# Designing a nanobody against ParE

A glutamate sits amid a run of acidic side chains on one helix of the Bacteroidales plasmid stabilization protein ParE, our target. The site also includes a neighbouring helix and an exposed strand edge. All structures and outcomes here are computed, and none has been tested experimentally.

Target sequence: MKIKFLIAAEEHLEDIYNSIAGTNEHAAVRLYNDFLDEIDRLRDFPLMAAVEPVLINEPQIFRGLIVKHNYKVIYYIKGDTVYIAAIWDCRQDPKTNRKKIK

Starting nanobody: EVQLQASGGGLVQAGGSLRLSCAASGSFLRIYYSAWYRQSPGKERELVAKSGRRGIIYADSVKGRFTISNDAAKNTVDLQMNSLKPEDTAVYYCNARFQSEGSPPDELDLVWGQGTQVTVSS

Numbering runs sequentially along each chain. That glutamate is target Glu14, which faces the binder's CDR1 and CDR2. CDR3 pairs with the strand from target Ile3 to Ile7. Replacements are always in the binder, and each trial modifies the incumbent, the best design so far.

## Trial 1: S103N, P105I, L110A

In CDR3, Ser103 grazes target Lys4 and Pro105 grazes Ile7, while Leu110 packs against target Ile3 and Phe5. Is this trio a predicted upgrade?

Prediction: No, a downgrade. No reliable pose emerges. Alanine may leave the hydrophobic patch uncovered, but the three effects cannot be separated.

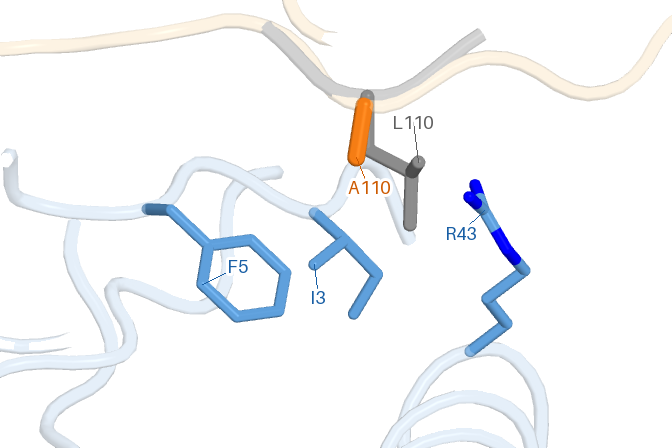
L110A near target Ile3, Phe5 and Arg43, with the old side chain gray, the new orange and the target blue. Each close-up shows one of several predicted models, with close polar atoms joined by dashes; a bond that most other predictions lack is treated as absent in the text.

## Trial 2: I57G, S100L, L110M

CDR2's Ile57 rests on target Tyr17, CDR3's Ser100 has no lasting contact, and Leu110 covers target Ile3 and Phe5. Do these replacements improve or worsen modelled binding?

Prediction: They improve it greatly, and all three are carried forward. Met110 keeps the packing and adds a backbone hydrogen bond to target Arg43. Gly57 only skims target Tyr17, binder Lys50 now packs there, and Leu100 stays free. Less bulk at 57 and flexibility at 110 may help the binder settle.

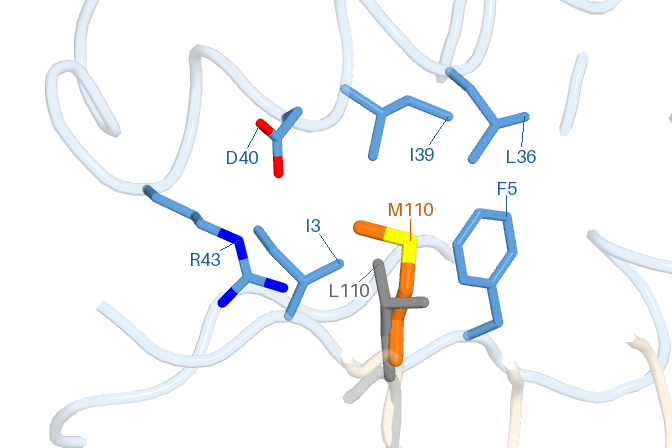
L110M among target Ile3, Phe5, Leu36, Ile39, Asp40 and Arg43.

## Trial 3: Y58K, D106S, D109N

CDR2's Tyr58 brushes target Tyr17, Glu25 and Val29. Asp106 pairs backbones with target Ile7, and Asp109 forms a salt bridge with target Lys4. Would this variant be expected to bind better or worse?

Prediction: Worse. Ser106 keeps the backbone bond and Lys58 stays peripheral, but Asn109 loses the bridge. Removing two negative charges near a lysine-bearing strand may contribute.

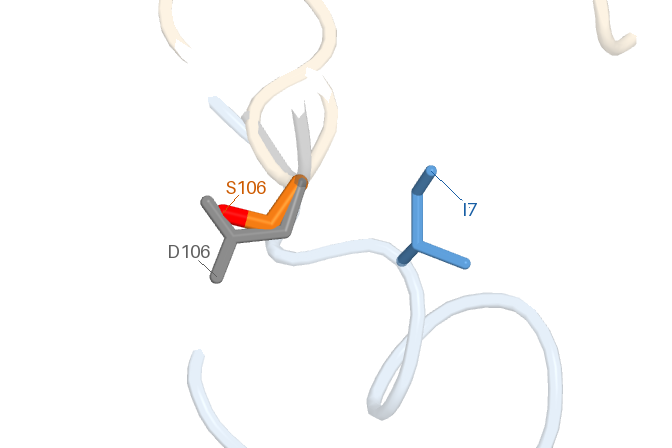
D106S beside target Ile7.

## Trial 4: K50I, L108Y

CDR2's Lys50 lies against target Tyr17 and Tyr32. Leu108 pairs backbones with target Phe5 and touches Ile7. True or false: this variant is predicted to bind less tightly.

Prediction: True, by a wide margin, with no dependable pose. Branched isoleucine may fit poorly where lysine reached both rings, though either replacement could be responsible.

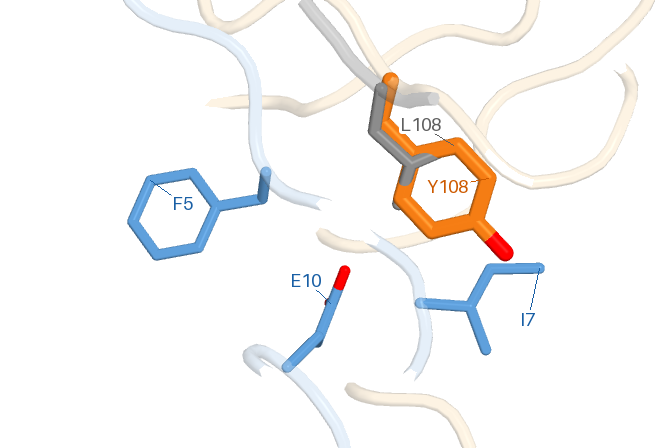
L108Y near target Phe5, Ile7 and Glu10.

## Trial 5: R54M

CDR2's Arg54 forms salt bridges with target Glu11 and Asp15 and packs on Glu14. Is methionine a predicted upgrade?

Prediction: No, a downgrade. Met54 packs against target Glu14 and Asp15 but loses both bridges. This acidic helix apparently rewards charge as well as length.

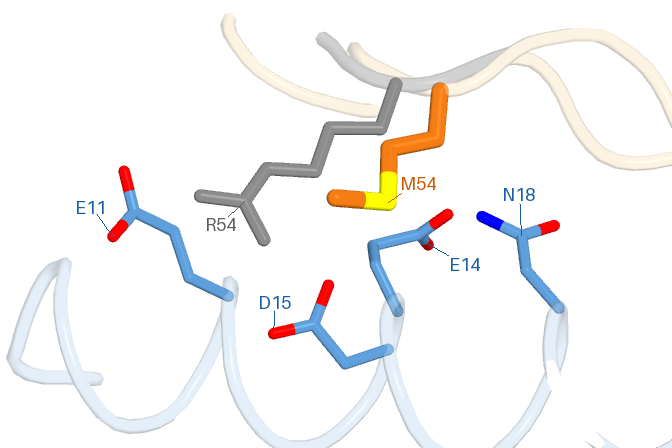
R54M facing target Glu11, Glu14, Asp15 and Asn18.

## Trial 6: Y32K, G57T, M110Y

CDR1's Tyr32 touches target Ile7, Gly57 skims target Tyr17, and Met110 covers target Ile3 and Phe5. Does this set improve or worsen modelled binding?

Prediction: Neither, so the incumbent stays. Tyr110 additionally reaches target Leu36 and hydrogen-bonds to Asp40, Thr57 packs on target Tyr17, and Lys32 loses contact. Gains and losses may cancel.

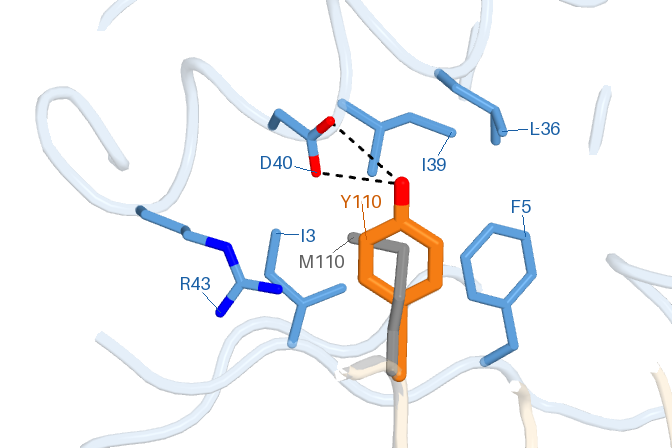
M110Y among target Ile3, Phe5, Leu36, Ile39, Asp40 and Arg43.

## Trial 7: G55S, S103D

CDR2's Gly55 scarcely meets target Glu14, and Ser103 grazes target Lys4. Should we expect better or worse binding?

Prediction: Better, and both replacements are kept. Ser55 hydrogen-bonds to target Glu14 and packs on Tyr17, while Asp103 bridges to target Lys4. Each supplies a complementary partner for a charged group, so either could help.

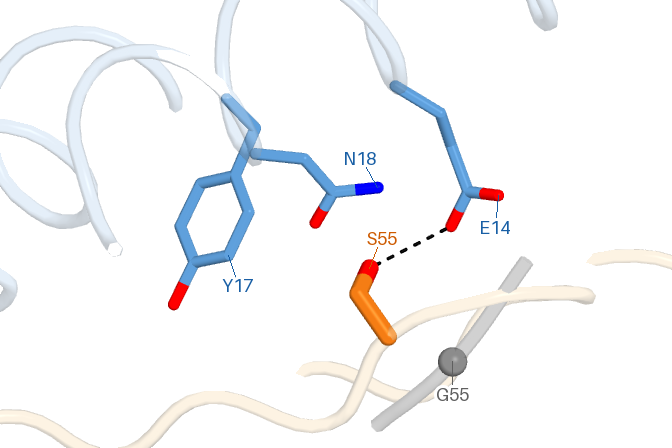
G55S near target Glu14, Tyr17 and Asn18.

## Trial 8: R53Y, R54H, R97P

Arg53's backbone bonds to target Glu14, and Arg54 bridges to target Glu11, Glu14 and Asp15. CDR3's Arg97 bridges to target Glu10 and hydrogen-bonds to target Tyr32. True or false: predicted binding weakens.

Prediction: True, severely, and no credible pose remains. Losing three arginines probably removes much of the attraction to the acidic helix, and proline may also distort CDR3.

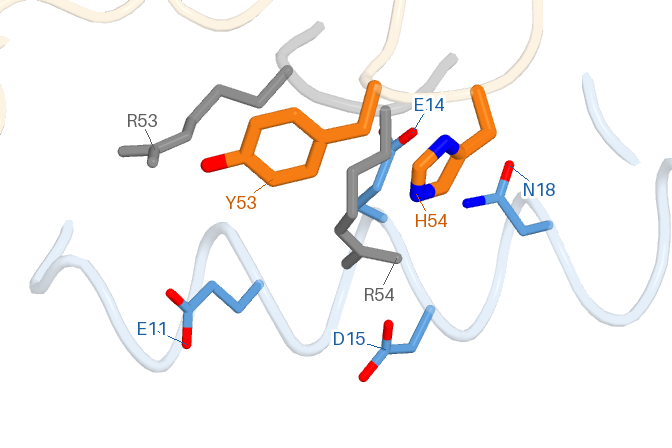
R54H and R53Y facing target Glu11, Glu14, Asp15 and Asn18.

## Trial 9: S55A

Ser55 hydrogen-bonds to target Glu14 and rests on Tyr17. Is alanine a predicted upgrade?

Prediction: No, a downgrade. Ala55 only brushes target Glu14 and Asn18. Since just the hydroxyl is removed, its hydrogen bond likely matters.

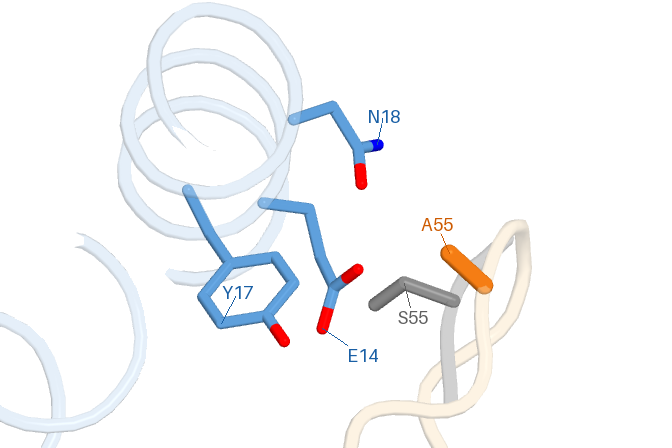
S55A near target Glu14, Tyr17 and Asn18.

## Trial 10: G52R, R97E, D103F

CDR2's Gly52 skims target Glu14, Arg97 bridges to target Glu10, and Asp103 to target Lys4. Do these replacements improve or worsen modelled binding?

Prediction: They worsen it sharply, leaving no trustworthy pose. Glu97 would face a like charge, Phe103 cannot form a salt bridge, and Arg52 may crowd the helix.

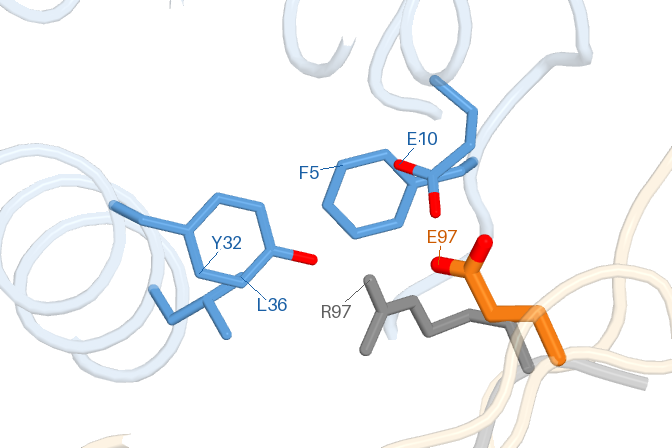
R97E near target Phe5, Glu10, Tyr32 and Leu36.

## Trial 11: G52Y, R54L, D109K

Gly52 lies near target Glu14, Arg54 engages the helix's acids, and Asp109 bridges to target Lys4. Would predicted binding be better or worse?

Prediction: Worse. Tyr52 packs on target Glu10, Glu11 and Glu14, but Leu54 disengages and Lys109 sits near target Lys2. Lost bridges and repulsion plausibly outweigh the new packing.

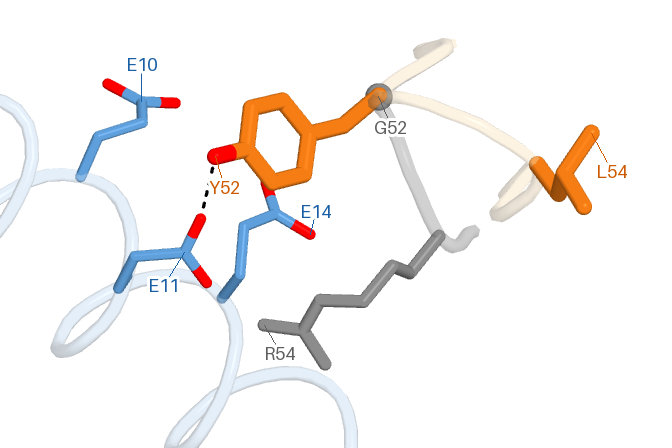
R54L and G52Y by target Glu10, Glu11 and Glu14, with the old binder overlaid on the new pose.

## Trial 12: D109E

Asp109 both packs against and bridges to target Lys4. True or false: glutamate is predicted to bind less tightly.

Prediction: False; it binds more tightly in the model and is kept. Glu109 retains the packing without the bridge, while Met110 gains contact with target Asp40 and Ser55 a backbone bond to target Glu14. The local contacts do not explain the gain.

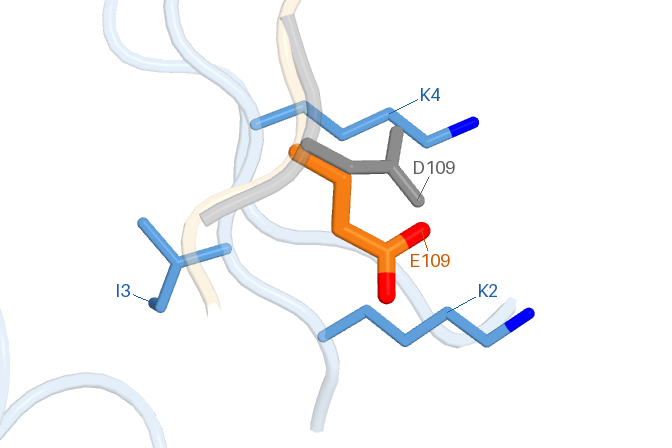
D109E beside target Lys2, Ile3 and Lys4.

## Trial 13: Y58P, L108I

Tyr58 brushes target Glu25 and Val29, and Leu108 packs on target Ile7. Is this pair a predicted upgrade?

Prediction: No, a downgrade. Ile108 adds packing on target Phe5 and Glu10, yet binder Arg53 and Arg54 each lose a hydrogen bond. Pro58, still peripheral, may disturb the CDR2 backbone.

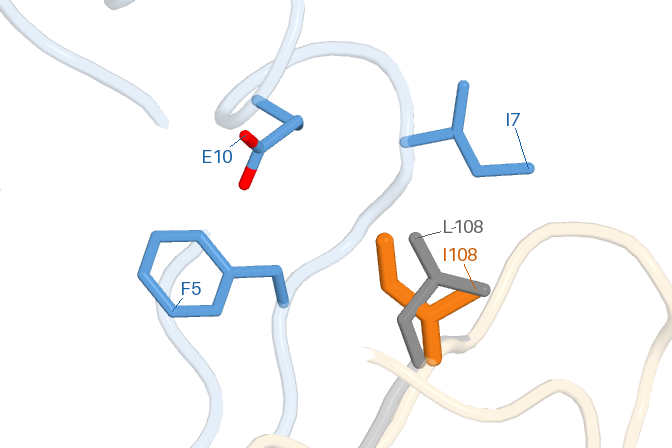
L108I near target Phe5, Ile7 and Glu10.

## Trial 14: Y33D

CDR1's Tyr33 packs on target Glu10. Does aspartate improve or worsen modelled binding?

Prediction: Neither, and it is not kept. Asp33 sits near the like charges of target Glu10 and Glu14, but binder Lys50 gains a bridge to Glu14, perhaps compensating.

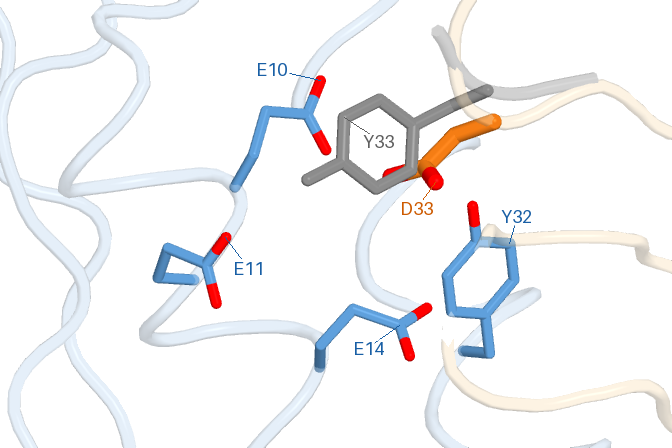
Y33D near target Glu10, Glu11, Glu14 and Tyr32.

## Trial 15: I56M, L108Y, E109N

CDR2's Ile56 grazes target Tyr17 and Glu25, Leu108 touches target Ile7, and Glu109 rests on target Lys4. Should we expect better or worse binding?

Prediction: Worse. Met56 remains marginal, Tyr108 adds contact with target Glu10, and Asn109 keeps its packing. The lost negative charge may matter. Since Tyr108 allows a pose here, suspicion for trial 4 shifts toward K50I.

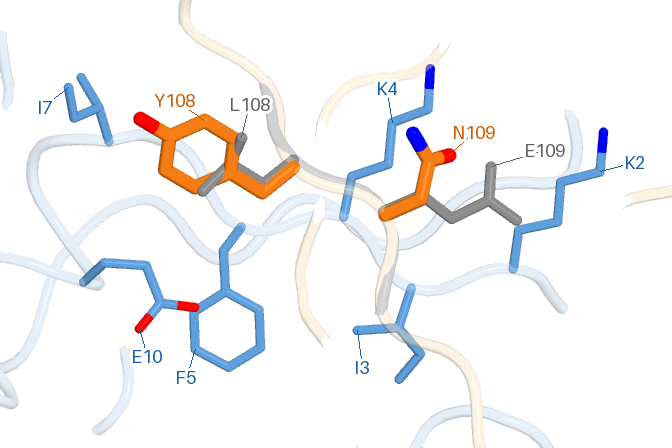
L108Y and E109N along target Lys2, Ile3, Lys4, Phe5, Ile7 and Glu10.

## Trial 16: Y58K, E109D

Tyr58 brushes target Glu25 and Val29, and Glu109 rests on target Lys4. True or false: predicted binding weakens.

Prediction: True. Asp109 restores the bridge to target Lys4, but Met110 loses contact with target Asp40, and Lys58 gains little. This fits trial 12, although Lys58 may share the cost.

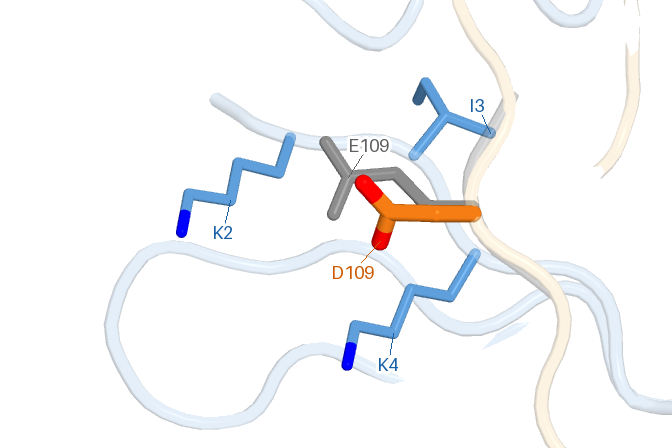
E109D beside target Lys2, Ile3 and Lys4.

## Trial 17: Y33W, G52D

Tyr33 packs on target Glu10, and Gly52 skims target Glu14. Is this pair a predicted upgrade?

Prediction: No, a downgrade. Trp33 hydrogen-bonds to target Glu14, but Asp52 presses a like charge against that residue. Binder Arg53 and Arg54 lose backbone bonds, suggesting that CDR2 is displaced.

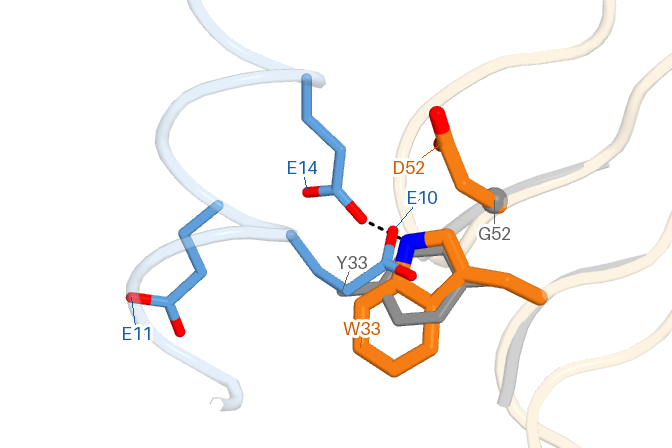
Y33W and G52D facing target Glu10, Glu11 and Glu14.

## Trial 18: Y33K, G57N, L108M

Tyr33 touches target Glu10, Gly57 skims target Tyr17, and Leu108 packs on target Ile7. Does this set improve or worsen modelled binding?

Prediction: Neither, so the incumbent stays. Lys33 bridges to target Glu10 and Glu14, Asn57 packs on target Tyr17, and Met108 preserves leucine's contacts. Backbone bonds lost between CDR2 and Glu14 may offset the gains.

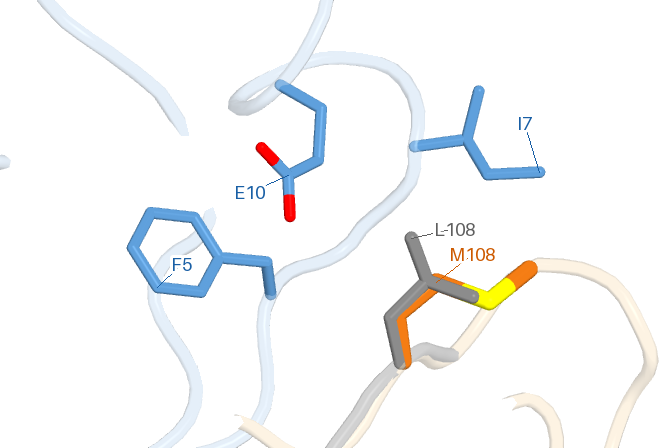
L108M near target Phe5, Ile7 and Glu10.

## Trial 19: I56V, A59V, D103E

Ile56 grazes target Tyr17 and Glu25, CDR2's Ala59 grazes target Val29, and Asp103 bridges to target Lys4. Would predicted binding be better or worse?

Prediction: About the same, and nothing is kept. Both valines stay marginal and Glu103 retains the bridge, so either acid seems to serve.

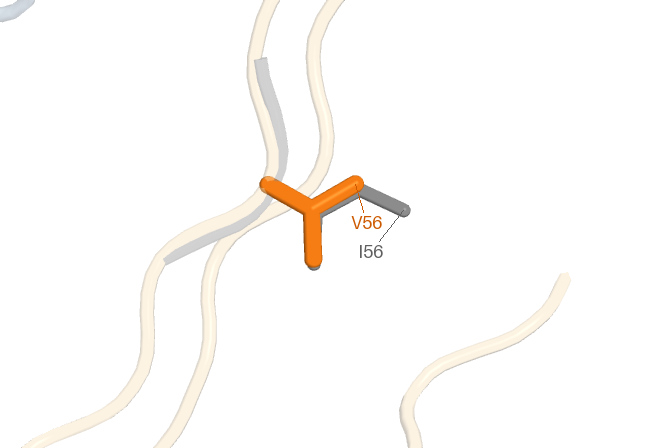
I56V, with no target residue close enough to draw.

## What this target wants

The best design comes from trial 12 and carries G55S, I57G, S100L, S103D, D109E and L110M. It is predicted to bind far better than the start.

Final nanobody: EVQLQASGGGLVQAGGSLRLSCAASGSFLRIYYSAWYRQSPGKERELVAKSGRRSIGYADSVKGRFTISNDAAKNTVDLQMNSLKPEDTAVYYCNARFQLEGDPPDELEMVWGQGTQVTVSS

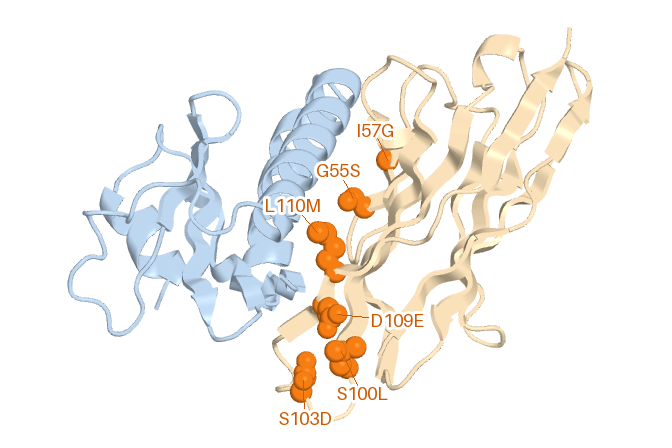
The final complex, with the target pale blue, the binder pale orange and changed side chains as orange spheres.

Along the target's acidic helix, the predictions favor positive charges and hydrogen-bond donors: Arg54 for Glu14 and Asp15, Arg53 for Glu11, Arg97 for Glu10, and Ser55 for Glu14. Single replacements support Arg54 and Ser55 most directly. Binder Lys50 covers target Tyr17 and Tyr32, while framework Arg45 and Leu47 hold the neighbouring helix.

Along the strand, they favor backbone pairing through binder positions 106, 108 and 110, an acid at 103 and glutamate at 109 near target Lys4, and a large side chain such as methionine at 110 over target Ile3 and Phe5. Binder position 33 tolerates varied chemistry.

The predictions disfavor removing the arginines or the Ser55 hydroxyl. On evidence from combined replacements only, they also disfavor changing Lys50, Gly52 or Tyr58, shrinking residue 110, and placing lysine at 109. Extra contacts alone do not ensure better predicted binding.